Engineer: What is the target?

Analyst: A quercetin dioxygenase-like cupin family protein from Rhizobium, possibly a single domain of it. The site combines proline-rich loops, helical segments and a short stretch of strand.

Engineer: Here is the target sequence: MSDTNAENNLGWIDVLGPQIKPVTASTGDQSDYAILLGILGPNVVVPLHSHPDRETFYVLEGAVEGYSAGKWHQLGAGDAFDVAPNKAHAWRNVSARQAKMLIVTTNKMSAFFQEIGKPAGPKEPPTPDEVALFLSTAEAYGYTIAQPSENEAIGIHLS

And the starting 65-residue minibinder: MSKKEAKKMLEMMETQFRMMREAVKKLKKDGGDDDDADATIRRLYSMFFFFAISVLQYIQKHYNN

Structure prediction before any mutation:
Amino acid sequence: MSDTNAENNLGWIDVLGPQIKPVTASTGDQSDYAILLGILGPNVVVPLHSHPDRETFYVLEGAVEGYSAGKWHQLGAGDAFDVAPNKAHAWRNVSARQAKMLIVTTNKMSAFFQEIGKPAGPKEPPTPDEVALFLSTAEAYGYTIAQPSENEAIGIHLS
Amino acid sequence: MSKKEAKKMLEMMETQFRMMREAVKKLKKDGGDDDDADATIRRLYSMFFFFAISVLQYIQKHYNN
């Protein structure tokens, strides 16, 4: 545990904005649970999306907004946000501080993050190839990435 | 949509990427050590991300149909 955890402390990955760190080892069963840590830095947005994998988020530190069922929810430390299968959701950190979450989901979702992610480090822009990989991998996993107009409709604006 | 049109859109995406990288380099060179420069850089990264998503999703929808 201690030796493995020391190596895994360097195992944060950047998944096109958010940072993720797997806590549990994969068992090879895609439907088995996975536990991850997540960080949403200031002004980071996770666009509207849906997938069959259930995700439950528990806020450890900071404040974050989660979108579900037609509205934005304000979440702080100790709050939980449970996303049922195929329910569209989004995230944004509109604060000046990072937010940290514990995430319970599936090994399939954890594998998705590891497939599209890169080792966390100095912030670099996403490349066209990285965005293309994100979209093609999401399609292969059966995940739905909302169109830009759908994000604008819920208040996610970048211009 | 034709192969020619799709290629043109992909080239436009690559051009926007290079322009974004140059803008970020200029912001860093100007010695912006405050939150305004950092916020502008993060905004530029997000703008490119959504633009690239828009281009790629549009091509996927109309080229495969």
């Amino acid at each position: 545990m201690s030796d493995t955890n020391a190596e895994n402390n360097l195992g944060w990955i950047d998944v096109l904005g958010p940072q993720i760190k797997p806590v549990t080892a994969s068992t090879g069963d895609q439907s088995d649970y996975a536990i991850l840590l997540g960080i949403l830095g200031p002004n980071v947005v996770v666009p509207l999306h849906s997938h069959p994998d259930r995700e439950t988020f528990y806020v450890l530190e900071g404040a974050v907004e989660g979108y579900s069922a037609g509205k934005w929810h304000q979440l702080g430390a100790g709050d939980a946000f449970d996303v049922a299968p195929n329910k569209a959701h989004a995230w944004r950190n509109v604060s000046a501080r990072q937010a940290k979450m514990l995430i319970v989901t599936t090994n399939k979702m954890s594998a998705f993050f590891q497939e599209i992610g890169k080792p966390a480090g100095p912030k670099e822009p996403p490349t066209p190839d990285e965005v293309a990989l994100f979209l093609s991998t999401a399609e292969a996993y059966g995940y739905t990435i909302a169109q830009p107009s759908e994000n604008e409709a819920i208040g996610i604006h970048l211009s | 949509m034709s192969k020619k049109e799709a290629k043109k859109m992909l080239e436009m995406m690559e051009t926007q990427f290079r322009m974004m990288r140059e803008a970020v380099k200029k912001l860093k060179k100007d010695g912006g050590d405050d939150d305004d420069a950092d916020a502008t850089i993060r905004r530029l990264y997000s703008m490119f991300f959504f633009f690239a998503i828009s281009v790629l999703q549009y091509i996927q929808k109309h080229y495969n149909n």

How does it sit?

Analyst: Its first helix touches the target's Pro125 to Pro128 loop, while its second supplies most contacts. The structures are models, and every verdict on binding is a prediction drawn from a computed interface score.

Engineer: Each candidate makes one swap in the incumbent, the best binder so far. What does R43H do?

Analyst: Predicted binding is much weaker. The binder's Arg43, on helix 2, only grazes the target's Ser159, and with histidine no reliable pose emerges. So slight a contact doesn't explain the drop.

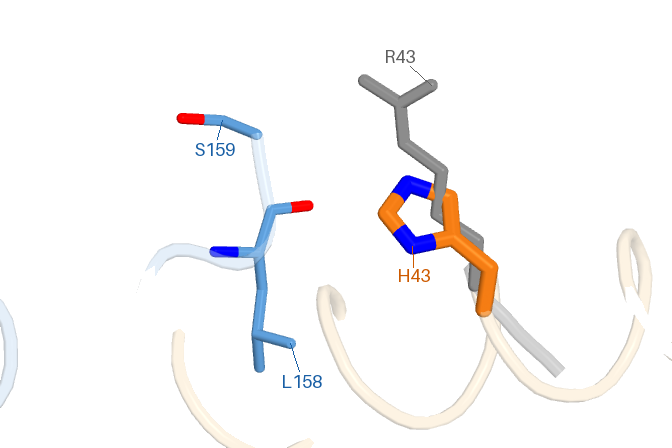
R43H laid onto the earlier pose, with the old side chain gray, the new one orange and the target's Leu158 and Ser159 blue. Dashes in these pictures mark polar contacts in a single prediction; a bond that most other predictions lack is treated as absent in the text.

Engineer: And R42Q?

Analyst: It is far superior by the score and becomes the incumbent. Arg42 hardly reaches the target's Pro42, whereas glutamine lies against the target's Asn43 and Val44 and hydrogen-bonds to Lys123. A neutral amide plausibly suits that lysine better than another positive charge. The gain comes despite the binder's Ile53 leaving the target's Val131, Phe134 and Leu135.

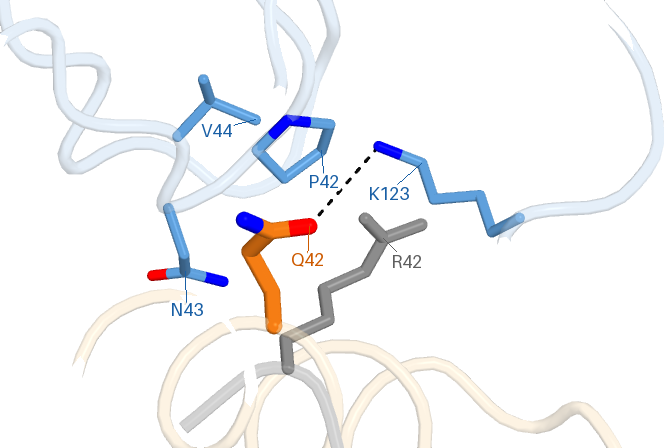
R42Q with the target's Pro42, Asn43, Val44 and Lys123.

Engineer: What about L56W?

Analyst: That swap is expected to reduce affinity sharply. Leu56 rests on the target's helical Val131, Ala132 and Leu135. Tryptophan leaves the placement uncertain, perhaps because its double ring is too large.

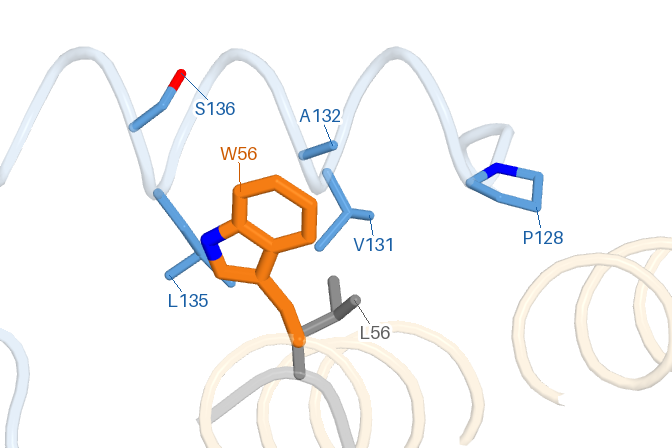
L56W with the target's Val131, Ala132 and Leu135.

Engineer: How does S54D fare?

Analyst: It is far inferior by the score. Ser54 sits against the target's Pro148, and the aspartate candidate has no dependable pose. Pressing a charge against a nonpolar ring may cost too much lost hydration.

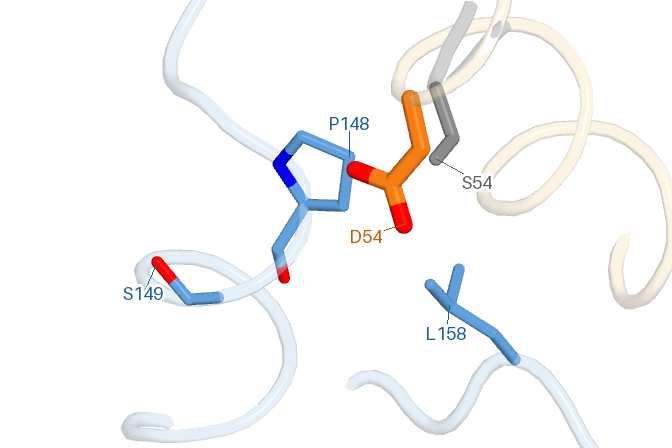
S54D overlaid on the earlier pose, with the target's Pro148, Ser149 and Leu158.

Engineer: F50Y?

Analyst: Predicted binding becomes much weaker. Phe50 nestles among the target's Val45, Pro47, Asn151, Ile156 and Leu158, while tyrosine yields no trustworthy arrangement. The added hydroxyl may lack room or a partner in this mostly nonpolar pocket.

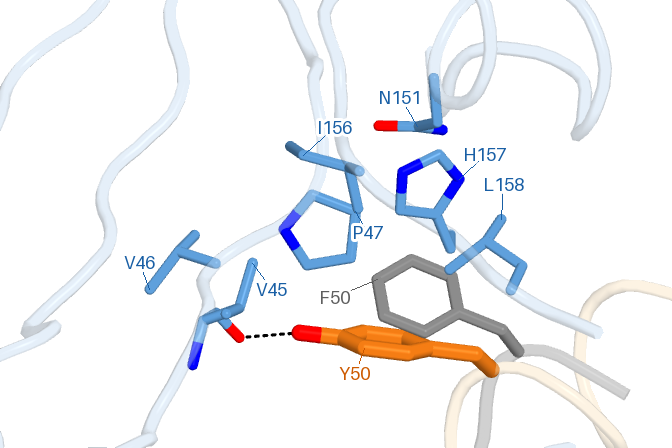
F50Y with the target's Val45, Pro47, Asn151, Ile156 and Leu158.

Engineer: What happens with S46N?

Analyst: It is expected to enhance affinity, and it joins R42Q in the incumbent. Ser46 just brushes the target's Asn43. Asparagine hydrogen-bonds to that residue's backbone and leans on the target's Val45, so its longer reach probably helps secure the strand.

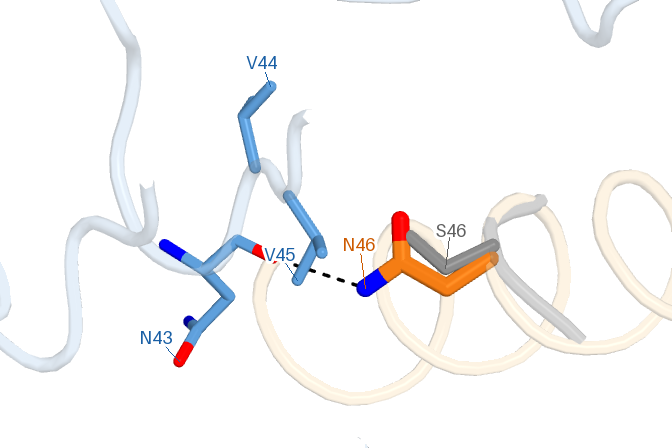
S46N with the target's Asn43, Val44 and Val45.

Engineer: How about F50I?

Analyst: It is about level by the score, so the incumbent stays. Of phenylalanine's partners on the target, isoleucine keeps only Leu158, while the binder's Ile53 regains the target's Leu135. Taken with tyrosine, this suggests that staying nonpolar matters more than filling the pocket.

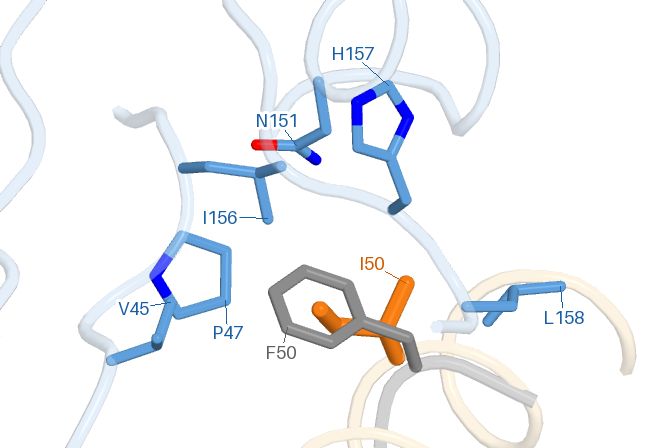
F50I with the target's Val45, Pro47, Ile156 and Leu158.

Engineer: What does Q57R give?

Analyst: Much weaker predicted binding. Gln57 hydrogen-bonds to the backbone of the target's Ile145 and touches Gln147. Arginine keeps the bond but lies against Leu135 and Ile145 instead, and the binder's Ser54 loses the target's Pro148. A long, charged group may fit poorly among those hydrophobic neighbors.

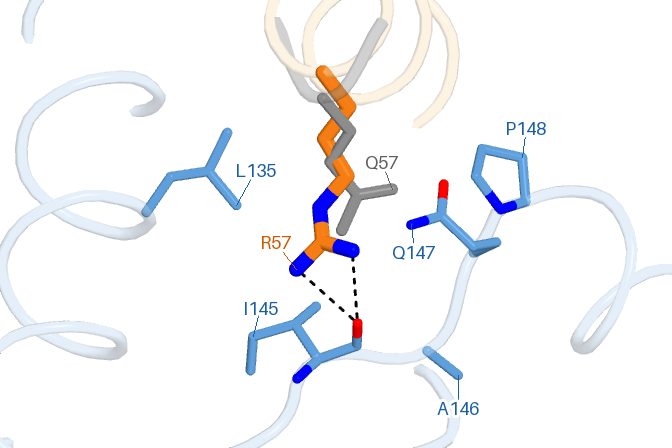
Q57R with the target's Leu135, Ile145, Gln147 and Pro148.

Engineer: And M47F?

Analyst: Expected affinity is essentially unchanged, and Met47 is retained. Both side chains meet the target's Leu158, so the ring seems to add nothing to an existing hydrophobic contact.

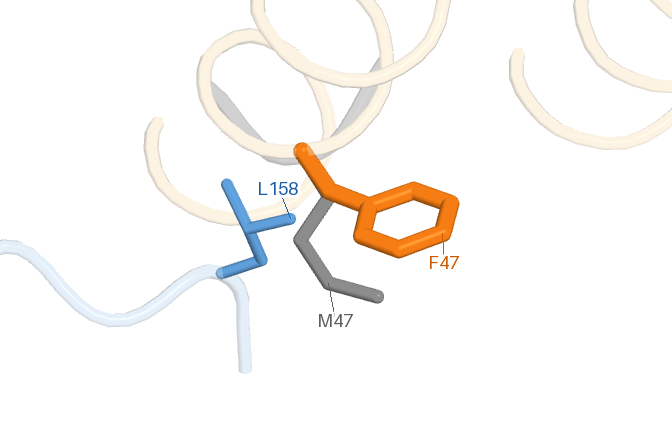
M47F with the target's Leu158.

Engineer: Where does Y45E land?

Analyst: By the score, it is greatly inferior. The binder's Tyr45 runs along the target's Lys123, Glu124, Pro125 and Pro126; glutamate reaches only Lys123 and Pro125. On helix 1, Phe17 and Met20 lose loop contacts, although Leu10 finds the target's Pro128 and Arg21 forms a salt bridge with its Glu124. Those gains apparently cannot replace nonpolar cover over the prolines.

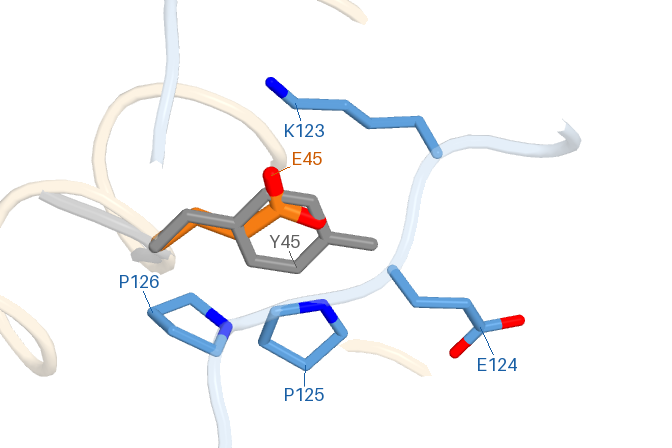
Y45E with the target's Lys123 through Pro126.

Engineer: What of A52F?

Analyst: Predicted binding is weaker. Ala52 touches the target's Val131, and phenylalanine adds Thr127 and Pro128. But the binder's Phe48 loses Pro126 and Pro128, even as its Phe17 picks up Pro126. The new ring seems to displace a useful neighbor.

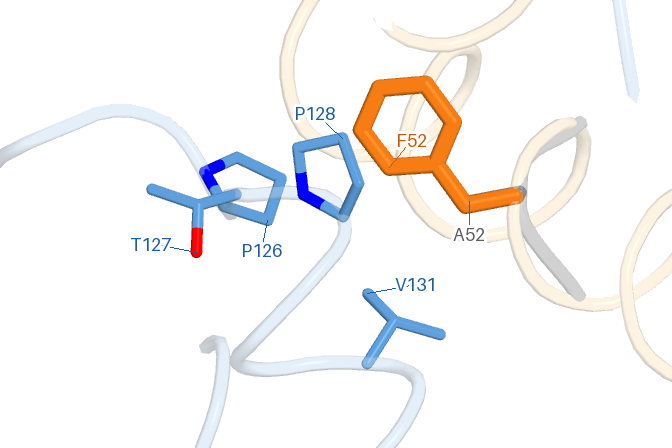
A52F with the target's Pro126, Thr127, Pro128 and Val131.

Engineer: And A52R at the same position?

Analyst: It is expected to reduce affinity greatly. Alanine's contact with the target's Val131 gives way to an unresolved pose. Both replacements point to limited space, and arginine also brings a charge.

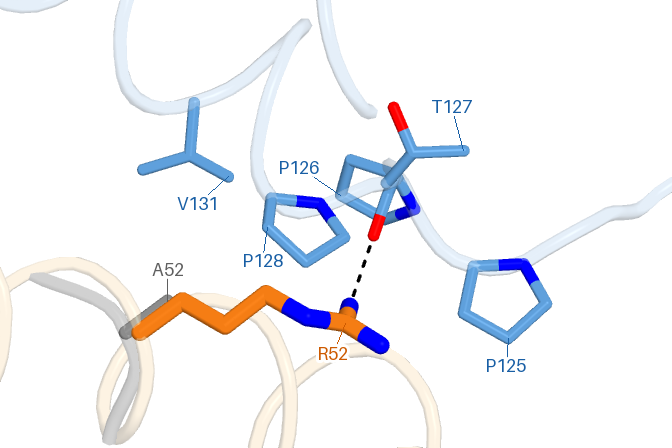
A52R with the target's Pro125 through Pro128 and Val131.

Engineer: How does F49M compare?

Analyst: It is far inferior by the score. Phe49 bridges the target's Leu16, Pro47, Pro126, Val131 and Phe134, and the methionine candidate cannot be placed with confidence. A flexible chain probably fills this hydrophobic hollow less well than a flat ring.

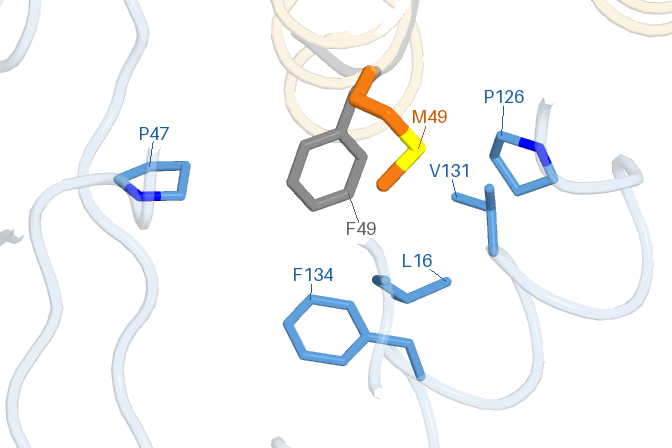
F49M with the target's Leu16, Pro47, Pro126, Val131 and Phe134.

Engineer: What about F49Y?

Analyst: Predicted binding is much weaker here too, again without a credible pose. Tyrosine preserves the ring but would bring a hydroxyl into that same hollow. The pocket appears selective for both shape and nonpolar character.

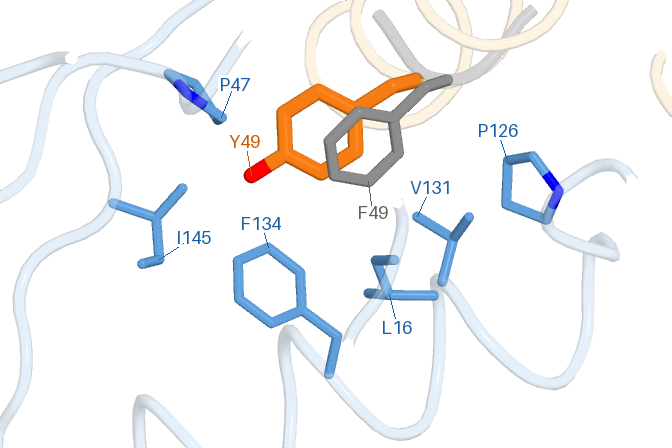
F49Y superimposed on the earlier pose, with the target's Leu16, Pro47, Phe134 and Ile145.

Engineer: L56F?

Analyst: The score barely separates it from the incumbent, which stands. Phenylalanine keeps leucine's contacts with the target's Val131, Ala132 and Leu135 and adds Pro128. This surface seems to accept a single ring, though not tryptophan's bulk.

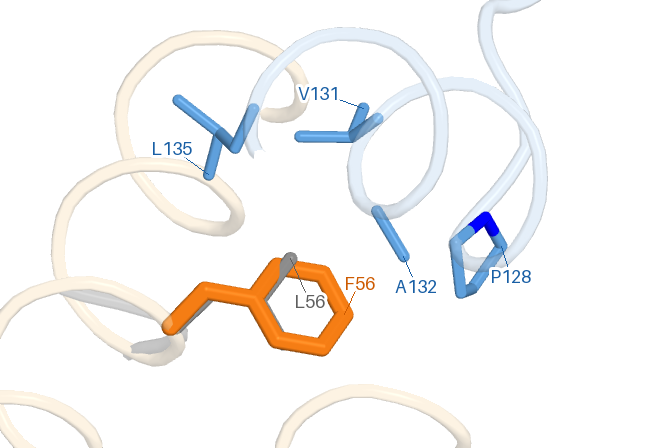
L56F with the target's Pro128, Val131, Ala132 and Leu135.

Engineer: And Y45M?

Analyst: Predicted binding is about the same, so the binder keeps Tyr45. Methionine covers the same target stretch, Lys123 through Pro126. The binder's Phe17 shifts from Pro125 to Pro126, its Val24 meets Pro125, and its Lys28 hydrogen-bonds to the Lys123 backbone. Meanwhile its Asn46 and Phe49 lose the target's Val45 and Pro126, respectively. Set beside glutamate, this suggests that uncharged cover matters more than aromaticity.

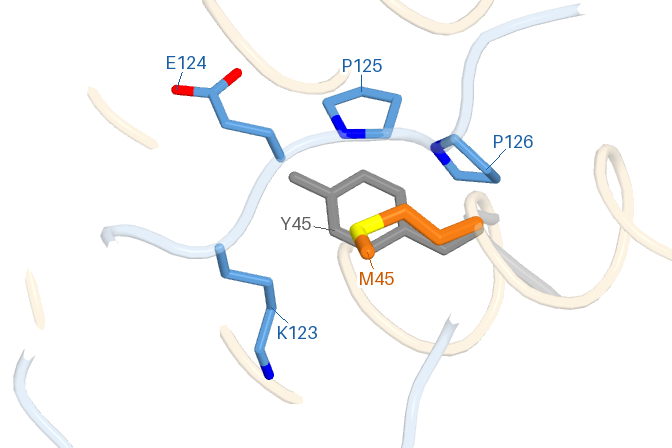
Y45M with the target's Lys123 through Pro126.

Engineer: Which design comes out best overall?

Analyst: The one carrying R42Q and S46N, whose predicted binding is far stronger than at the start, with a confidently modeled interface.

Its sequence is: MSKKEAKKMLEMMETQFRMMREAVKKLKKDGGDDDDADATIQRLYNMFFFFAISVLQYIQKHYNN

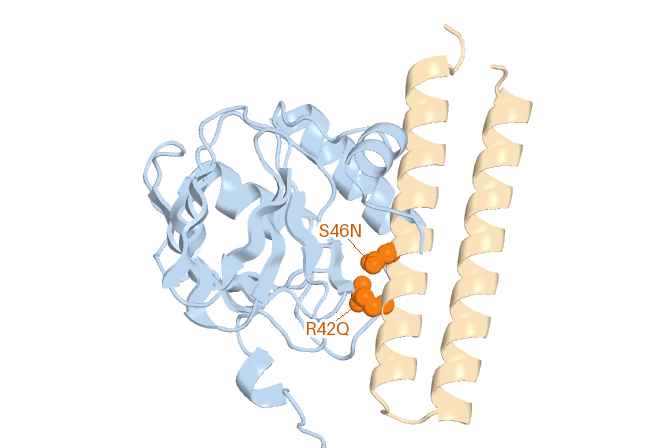
The final complex, with the target pale blue, the binder pale orange and the side chains changed from the start as orange spheres.

Engineer: So what does this target want from a binder?

Analyst: The predictions favor a hydrophobic core on the binder's second helix, flanked by neutral hydrogen bonders. Phe49 fills the central hollow, position 50 takes phenylalanine or isoleucine, and 56 takes leucine or phenylalanine. Tyrosine or methionine at 45 covers the target's proline loop, alongside the binder's Phe48 and Phe17.

At the edges, they favor Gln42 for the target's Lys123, Asn46 for its Asn43 backbone and Gln57 for its Ile145 backbone. Positions 52 and 54 do best with their small alanine and serine.

They argue against tyrosine at 49 or 50, methionine at 49, tryptophan at 56, histidine at 43, bulk at 52, and the charges tried at 45, 52, 54 and 57. Extra contacts alone do not reliably improve predicted binding, especially when a neighbor loses its own.